# Fitting a minibinder to the strands of a cupin domain

An arginine stands on one strand of this target, offering a charged tip and a long aliphatic stem beside a patch of valines and leucines. The target is a cupin domain-containing protein from Actinomycetes, and the binder is a 73-residue minibinder. All structures and effects on binding here are computed predictions, not laboratory measurements.

Target sequence: MDLGVWEMTEGGMYDTEADEVFVVLSGRATVQFLSPGGSVESVQELGPHTLMRLTAGTRTRWDVTQTLRKIYLTAPGG

Starting binder: SPPSLFAVPAGGNLAAPLLKFIEGMSPSQRREMRRWIEYMLSGLDRIAREHPEDAEVIENIRKSLEIVLKRLQ

The two are predicted to dock like this:
């Protein structure tokens, strides 16, 4: 089980997620959740105290508008 | 699946929205949530030492997670 802090400055990226829970410490962002075909299934706004569960294999697009810092916890074996 | 992917909205208090969210969970979902919270709580002191700039927000998160953990027991 890995626990740490992750930071991303303003910008965008695509990612494939691991099994994870995080809590936002600071910053602002949006996360788009993508279907296997690449269409946007949902969008979540992130700010301080947002808690989110990410399922392994989920495709995401992150757009950070204020440097985002989060505490993350990933499952063992990842 | 939508139940295993969730978000608690931004704000000054993590506990209240998370408590409402867990009301809808199955027993297995509650056990998973409890595991995640326990693991996170076990490491927050280290994270605060390594990142002193985040200590105040980490303390607020710790208090909220402790409240939620009591409900999950």
């Amino acid at each position: 089980m890995d626990l740490g802090v992750w930071e991303m400055t303003e910008g965008g990226m695509y990612d494939t997620e691991a099994d994870e829970v995080f809590v936002v410490l600071s910053g602002r962002a949006t996360v788009q959740f993508l279907s296997p075909g690449g269409s946007v299934e949902s969008v979540q706004e992130l700010g301080p105290h947002t808690l989110m569960r990410l399922t392994a294999g989920t495709r995401t697009r992150w757009d950070v508008t204020q440097t985002l810092r989060k505490i993350y916890l990933t499952a063992p074996g990842g | 699946s939508p139940p295993s992917l969730f978000a608690v909205p931004a704000g000054g208090n993590l506990a209240a929205p998370l408590l409402k969210f867990i009301e809808g969970m199955s027993p297995s979902q509650r056990r998973e949530m409890r595991r995640w919270i326990e693991y996170m709580l076990s490491g927050l002191d280290r994270i605060a030492r390594e990142h002193p700039e985040d200590a105040e927000v980490i303390e607020n998160i710790r208090k909220s997670l402790e409240i939620v953990l009591k409900r999950l027991q």

That arginine is target R53. The binder's short strand pairs with target L51 and R53, while its second helix lays W36, M40 and I47 across the neighbouring hydrophobic surface. Its third helix brings acidic side chains to target R69. Each mutant is made from, and compared with, the incumbent, the best design so far.

## 1. L5T and D54E

With L5T and D54E, the binder ranks about level with the start, which remains the incumbent. In the binder's opening loop, threonine keeps the leucine's packing on target F33 and L54 and adds hydrogen bonds to target T55. On the third helix, the longer glutamate retains the salt bridge to target R69 and reaches target S26. The extra hydrogen bonds bring no net gain.

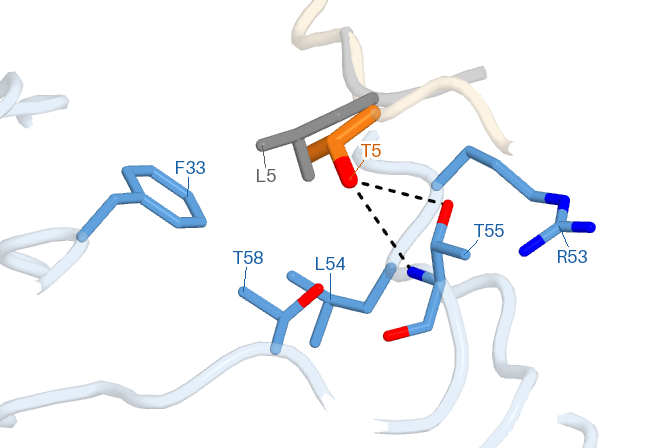
Binder L5T near target F33, L54 and T55, with the old side chain gray, the new one orange and target residues blue. Only one of the repeated predictions is pictured each time, with dashes for its possible hydrogen bonds; some don't hold up in repeat predictions, and the text doesn't count them.

## 2. S4G

S4G leaves predicted binding essentially unchanged and is not kept. The loop loses its serine hydrogen bond to target T55 but holds the backbone one, so the hydroxyl appears dispensable.

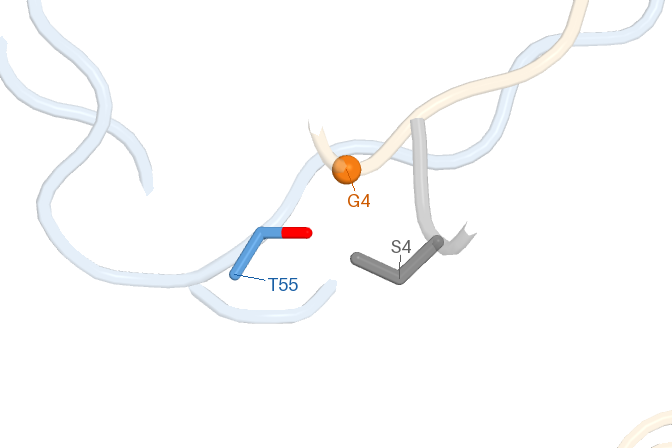
Binder S4G beside target T55.

## 3. S4M, R46L and I61W

Combining S4M, R46L and I61W makes the design rank far lower, with no reliable docking arrangement. Previously, binder S4 hydrogen-bonded to target T55, binder R46 to the backbone of target L3, and binder I61 lay against target V23 and H49. Lost polar groups or crowding by tryptophan could be responsible, but the effects cannot be separated.

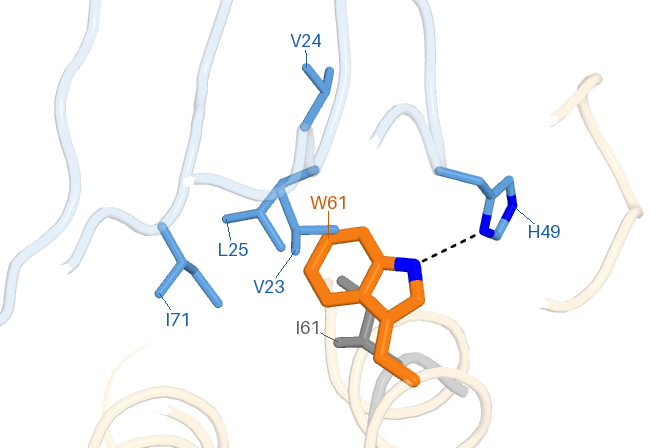
Binder I61W with target V23, L25 and H49.

## 4. L44K, H51R and V57F

The L44K, H51R and V57F mutant is also far inferior by the score, and its placement is uncertain. Lysine replaces a leucine at the fringe of target L3 and I71, and phenylalanine enlarges a valine resting on target L25. Arginine replaces the histidine that hydrogen-bonded to target R69, so charge repulsion is one plausible cause.

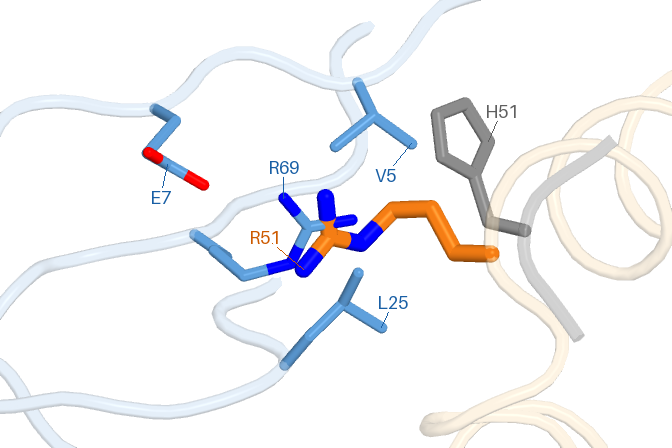
Binder H51R, laid onto the earlier design's pose, near target V5, E7 and R69.

## 5. S4G, L5R and G11Y

With S4G, L5R and G11Y, the modelled interface improves, and this mutant becomes the incumbent. Binder G4 now only grazes the target, and binder R5 keeps contact with target F33 while leaving L54. Binder Y11 gives up the glycine's hydrogen bonds to target P48 and H49, as neighbouring binder A10 shifts from target G47 onto H49.

The contacts do not explain the gain. Since S4G alone is neutral, the other substitutions or their combination probably matter.

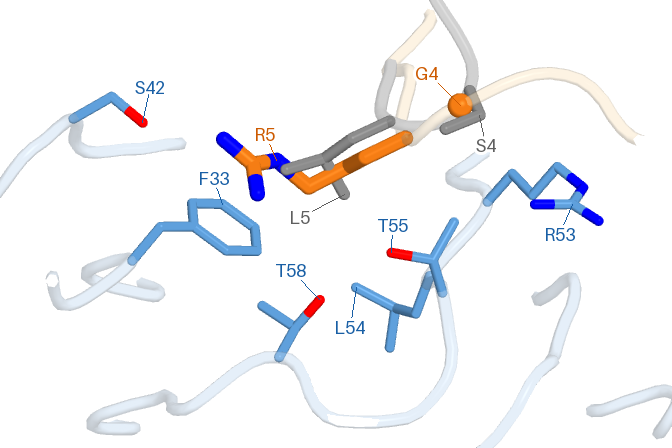
Binder L5R and S4G near target F33, R53, L54 and T55.

## 6. V8I, Y39L and E53K

V8I, Y39L and E53K together barely move the ranking, so the incumbent stays. Binder I8 preserves strand pairing with target L51, and binder L39 covers target M1 and L73 as tyrosine did. Lysine replaces a salt bridge to target R69 with a nearby like charge. That bridge may be expendable, perhaps because binder D54 also serves this arginine.

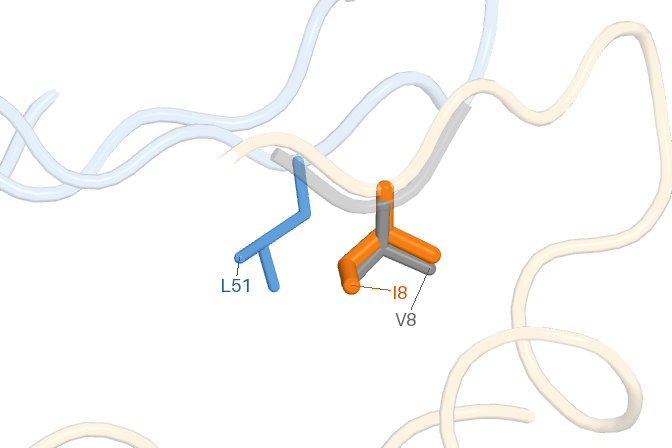
Binder V8I against target L51.

## 7. F6W

F6W is predicted to improve binding and is carried forward. This strand residue keeps its backbone hydrogen bond to target R53 and its packing on target L51 and R53, while extending to target V21 and M52. The broader indole probably fills the hydrophobic surface beside the arginine's stem more completely.

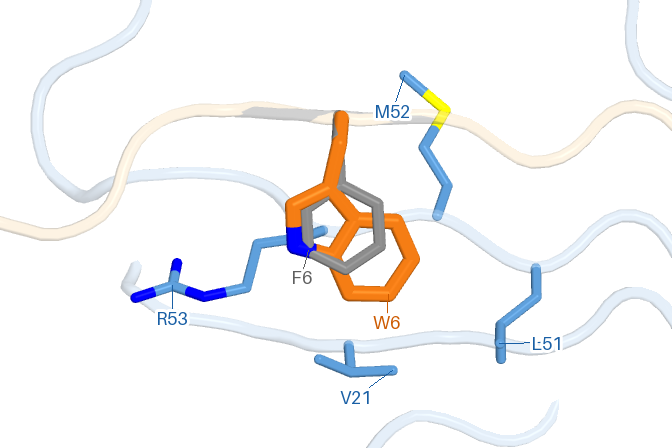
Binder F6W among target V21, L51, M52 and R53.

## 8. A7V and Y39V

The pair A7V and Y39V ranks higher and gives a new incumbent. On the strand, valine retains target Q44 but loses M52. On the second helix, valine still meets target M1 and L73. Elsewhere, binder V8 regains target L51 and binder W36 settles against target D19 and E20, although binder W6 leaves target L51 and M52.

Valine's preference for strands may help at position 7, or the smaller residue at 39 may let the helix seat differently. Neither is tested alone.

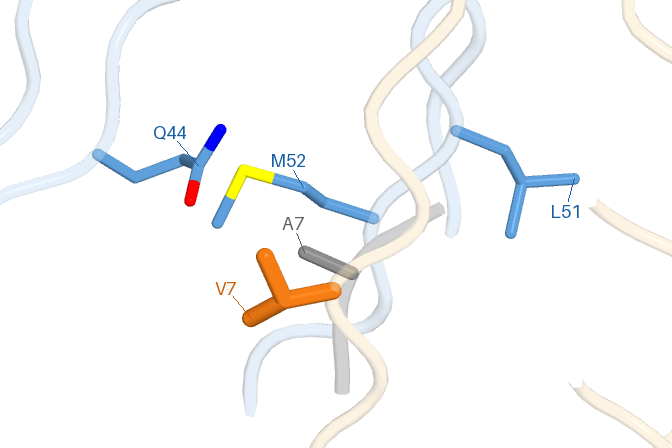
Binder A7V with target Q44, L51 and M52.

## 9. G12L

G12L makes no appreciable difference to the ranking and is set aside. The loop exchanges a backbone hydrogen bond to target P48 for one to target H49, and the leucine finds no target surface to cover.

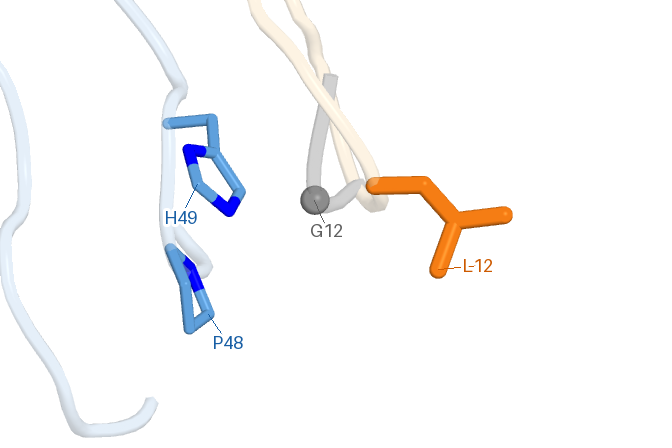
Binder G12L beside target P48 and H49.

## 10. P9N

P9N is predicted to impair binding. Both side chains only skim target Q44 and T50, but the mutant loses the hydrogen bond from the binder A10 backbone to target T50. Proline may hold the turn after the strand in a shape that supports this bond.

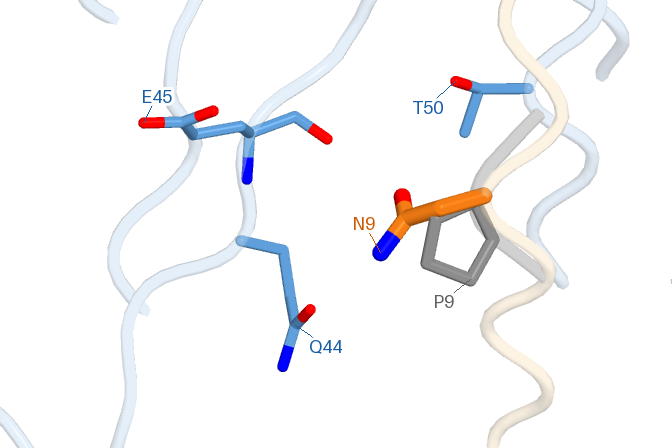
Binder P9N near target Q44, E45 and T50.

## 11. E32Y and G43Y

When E32Y and G43Y enter the second helix, the modelled interface deteriorates sharply. Binder Y32 offers target R53 a hydrogen bond in place of a salt bridge, and binder Y43 presses onto target L3. Binder W36 loses target D19, E20 and R53. Lost charge pairing and added bulk could both disturb the helix.

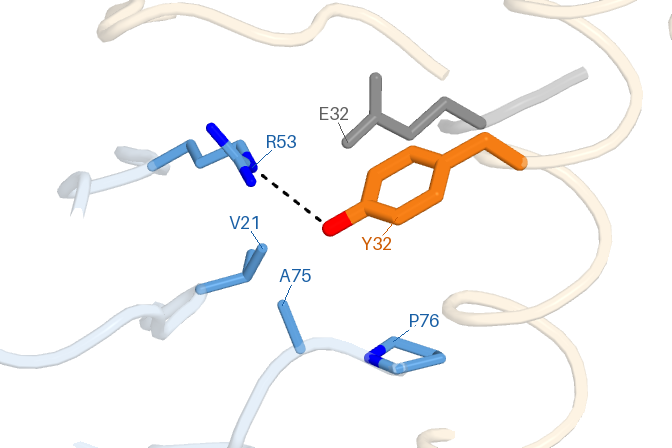
Binder E32Y near target V21, R53 and A75.

## 12. N13R, L18N and D54L

The mutant carrying N13R, L18N and D54L ranks lower. Binder positions 13 and 18 lose their light contacts with target H49 and L51. Leucine at 54 cannot form the salt bridge to target R69, and the hydrogen bond from binder H51 to that arginine disappears too. This polar loss is a likely cost, though removing leucine from the first helix could also loosen the binder's fold.

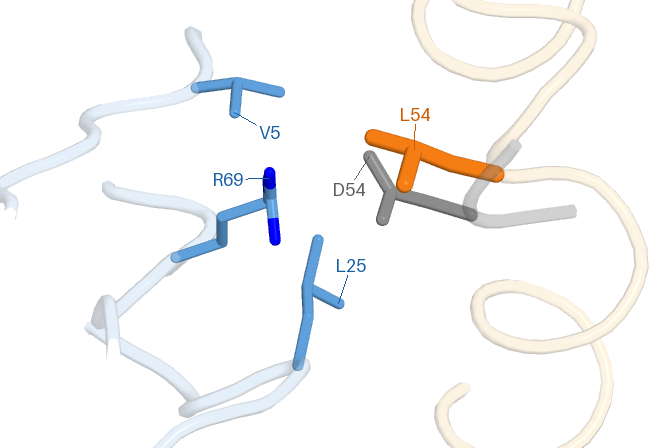
Binder D54L with target V5, L25 and R69.

## 13. E32A

E32A alone is inferior by the score. Alanine has no lasting target contact, the salt bridge to target R53 is gone, and binder W36 again leaves target D19 and E20. Together with the tyrosine mutant, this suggests that the negative charge helps position the helix.

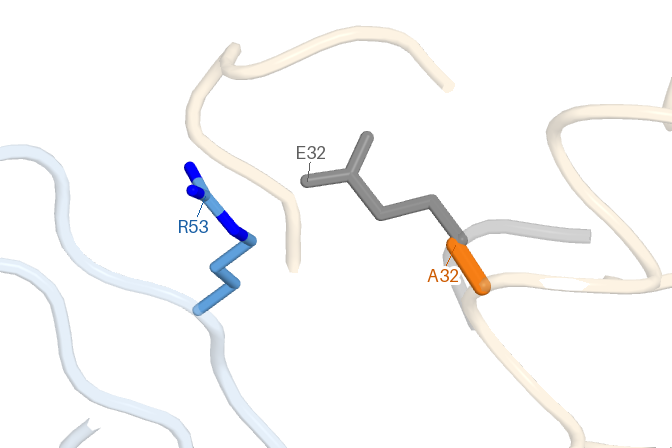
Binder E32A opposite target R53.

## 14. G4W

Predicted binding weakens with G4W. In the incumbent, the glycine backbone hydrogen-bonds to target R53, whereas tryptophan merely brushes target R53 and T55. The large ring seems to cost that bond without finding a pocket.

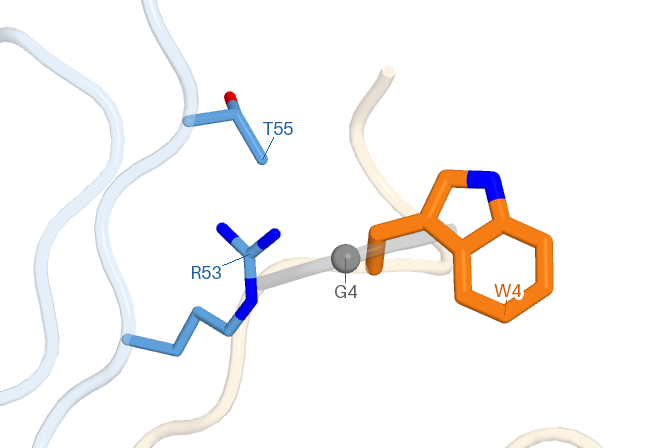
Binder G4W near target R53 and T55.

## 15. I47L

I47L ranks alongside the incumbent and is not adopted. Leucine keeps the helix against target L3, G4 and I71 and adds V5. However, binder H51 loses its hydrogen bond to target R69 and binder I58 leaves target I71, which may offset the addition.

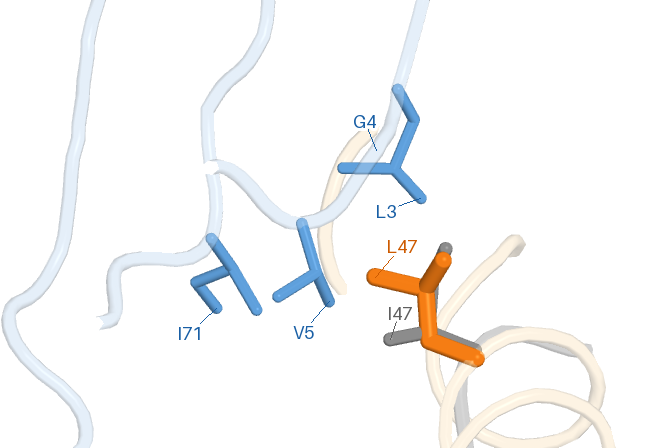
Binder I47L against target L3, G4, V5 and I71.

## 16. A10L, N13D and I61L

With A10L, N13D and I61L, the modelled interface deteriorates. Binder L10 moves its backbone hydrogen bond from target T50 to H49 and reaches target L51, which binder L14 vacates. Binder D13 makes no stable target contact, while binder L61 keeps target V23 and adds H49. The larger residue at 10 may displace the loop, but it is not isolated.

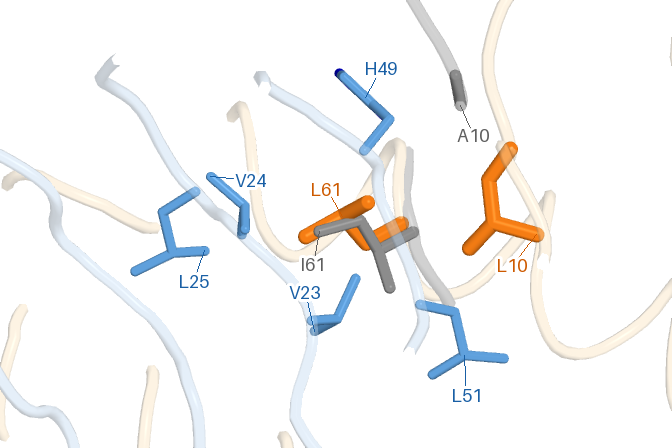
Binder A10L and I61L, with the old binder laid onto the new pose, near target V23, H49 and L51.

## 17. G4S, W6F and P9D

G4S, W6F and P9D together rank far lower. Binder S4 lacks the glycine's backbone bond to target R53, and binder F6 trades target V21 for L51. Binder D9 hydrogen-bonds to target T50, but binder A10 loses its hold on target H49 and T50. The drop fits the earlier single substitutions at positions 6 and 9.

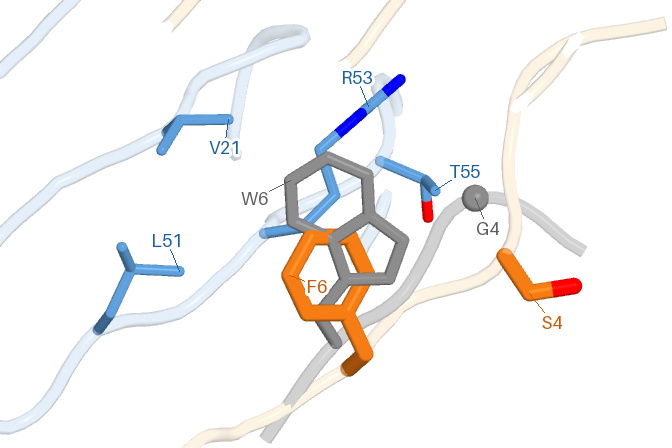
Binder W6F and G4S with target V21, L51, R53 and T55.

## The resulting design

The best design is mutant 8, carrying S4G, L5R, F6W, A7V, G11Y and Y39V. It ranks far higher than the start, with a confidently modelled interface.

Final binder: SPPGRWVVPAYGNLAAPLLKFIEGMSPSQRREMRRWIEVMLSGLDRIAREHPEDAEVIENIRKSLEIVLKRLQ

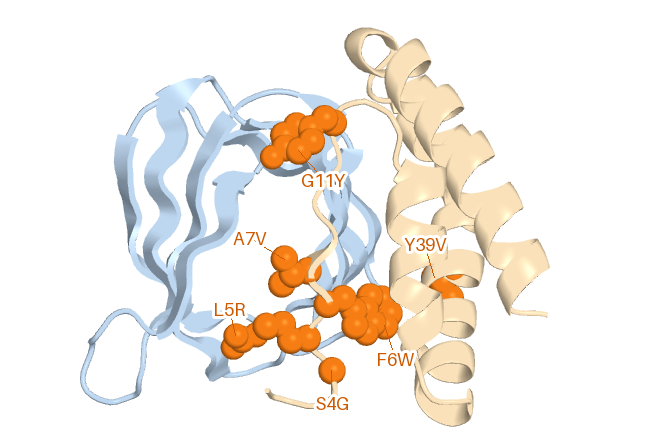
The whole complex, with the target pale blue, the binder pale orange and side chains that differ from the start as orange spheres.

## What this target wants

The predictions favor a binder strand paired with target L51 and R53, with tryptophan at binder position 6 reaching target V21 and proline at 9 shaping the following turn. Target R53 is best met by an acidic residue at binder position 32, with a small residue at 4.

Binder W36, M40 and I47 supply hydrophobic cover from target V21 and L73 across to I71 and L3, although W36 and M40 are never varied. A modest aliphatic side chain appears sufficient at binder position 39. Near target R69, the predictions lean toward keeping binder H51 and an acid at 54, on evidence from combined substitutions.

Avoid removing the charge at binder position 32, replacing the proline at 9, or putting a bulky ring at 4. New aromatics at binder positions 43, 57 and 61 also warrant caution, since each appears only in a mutant that ranks far lower.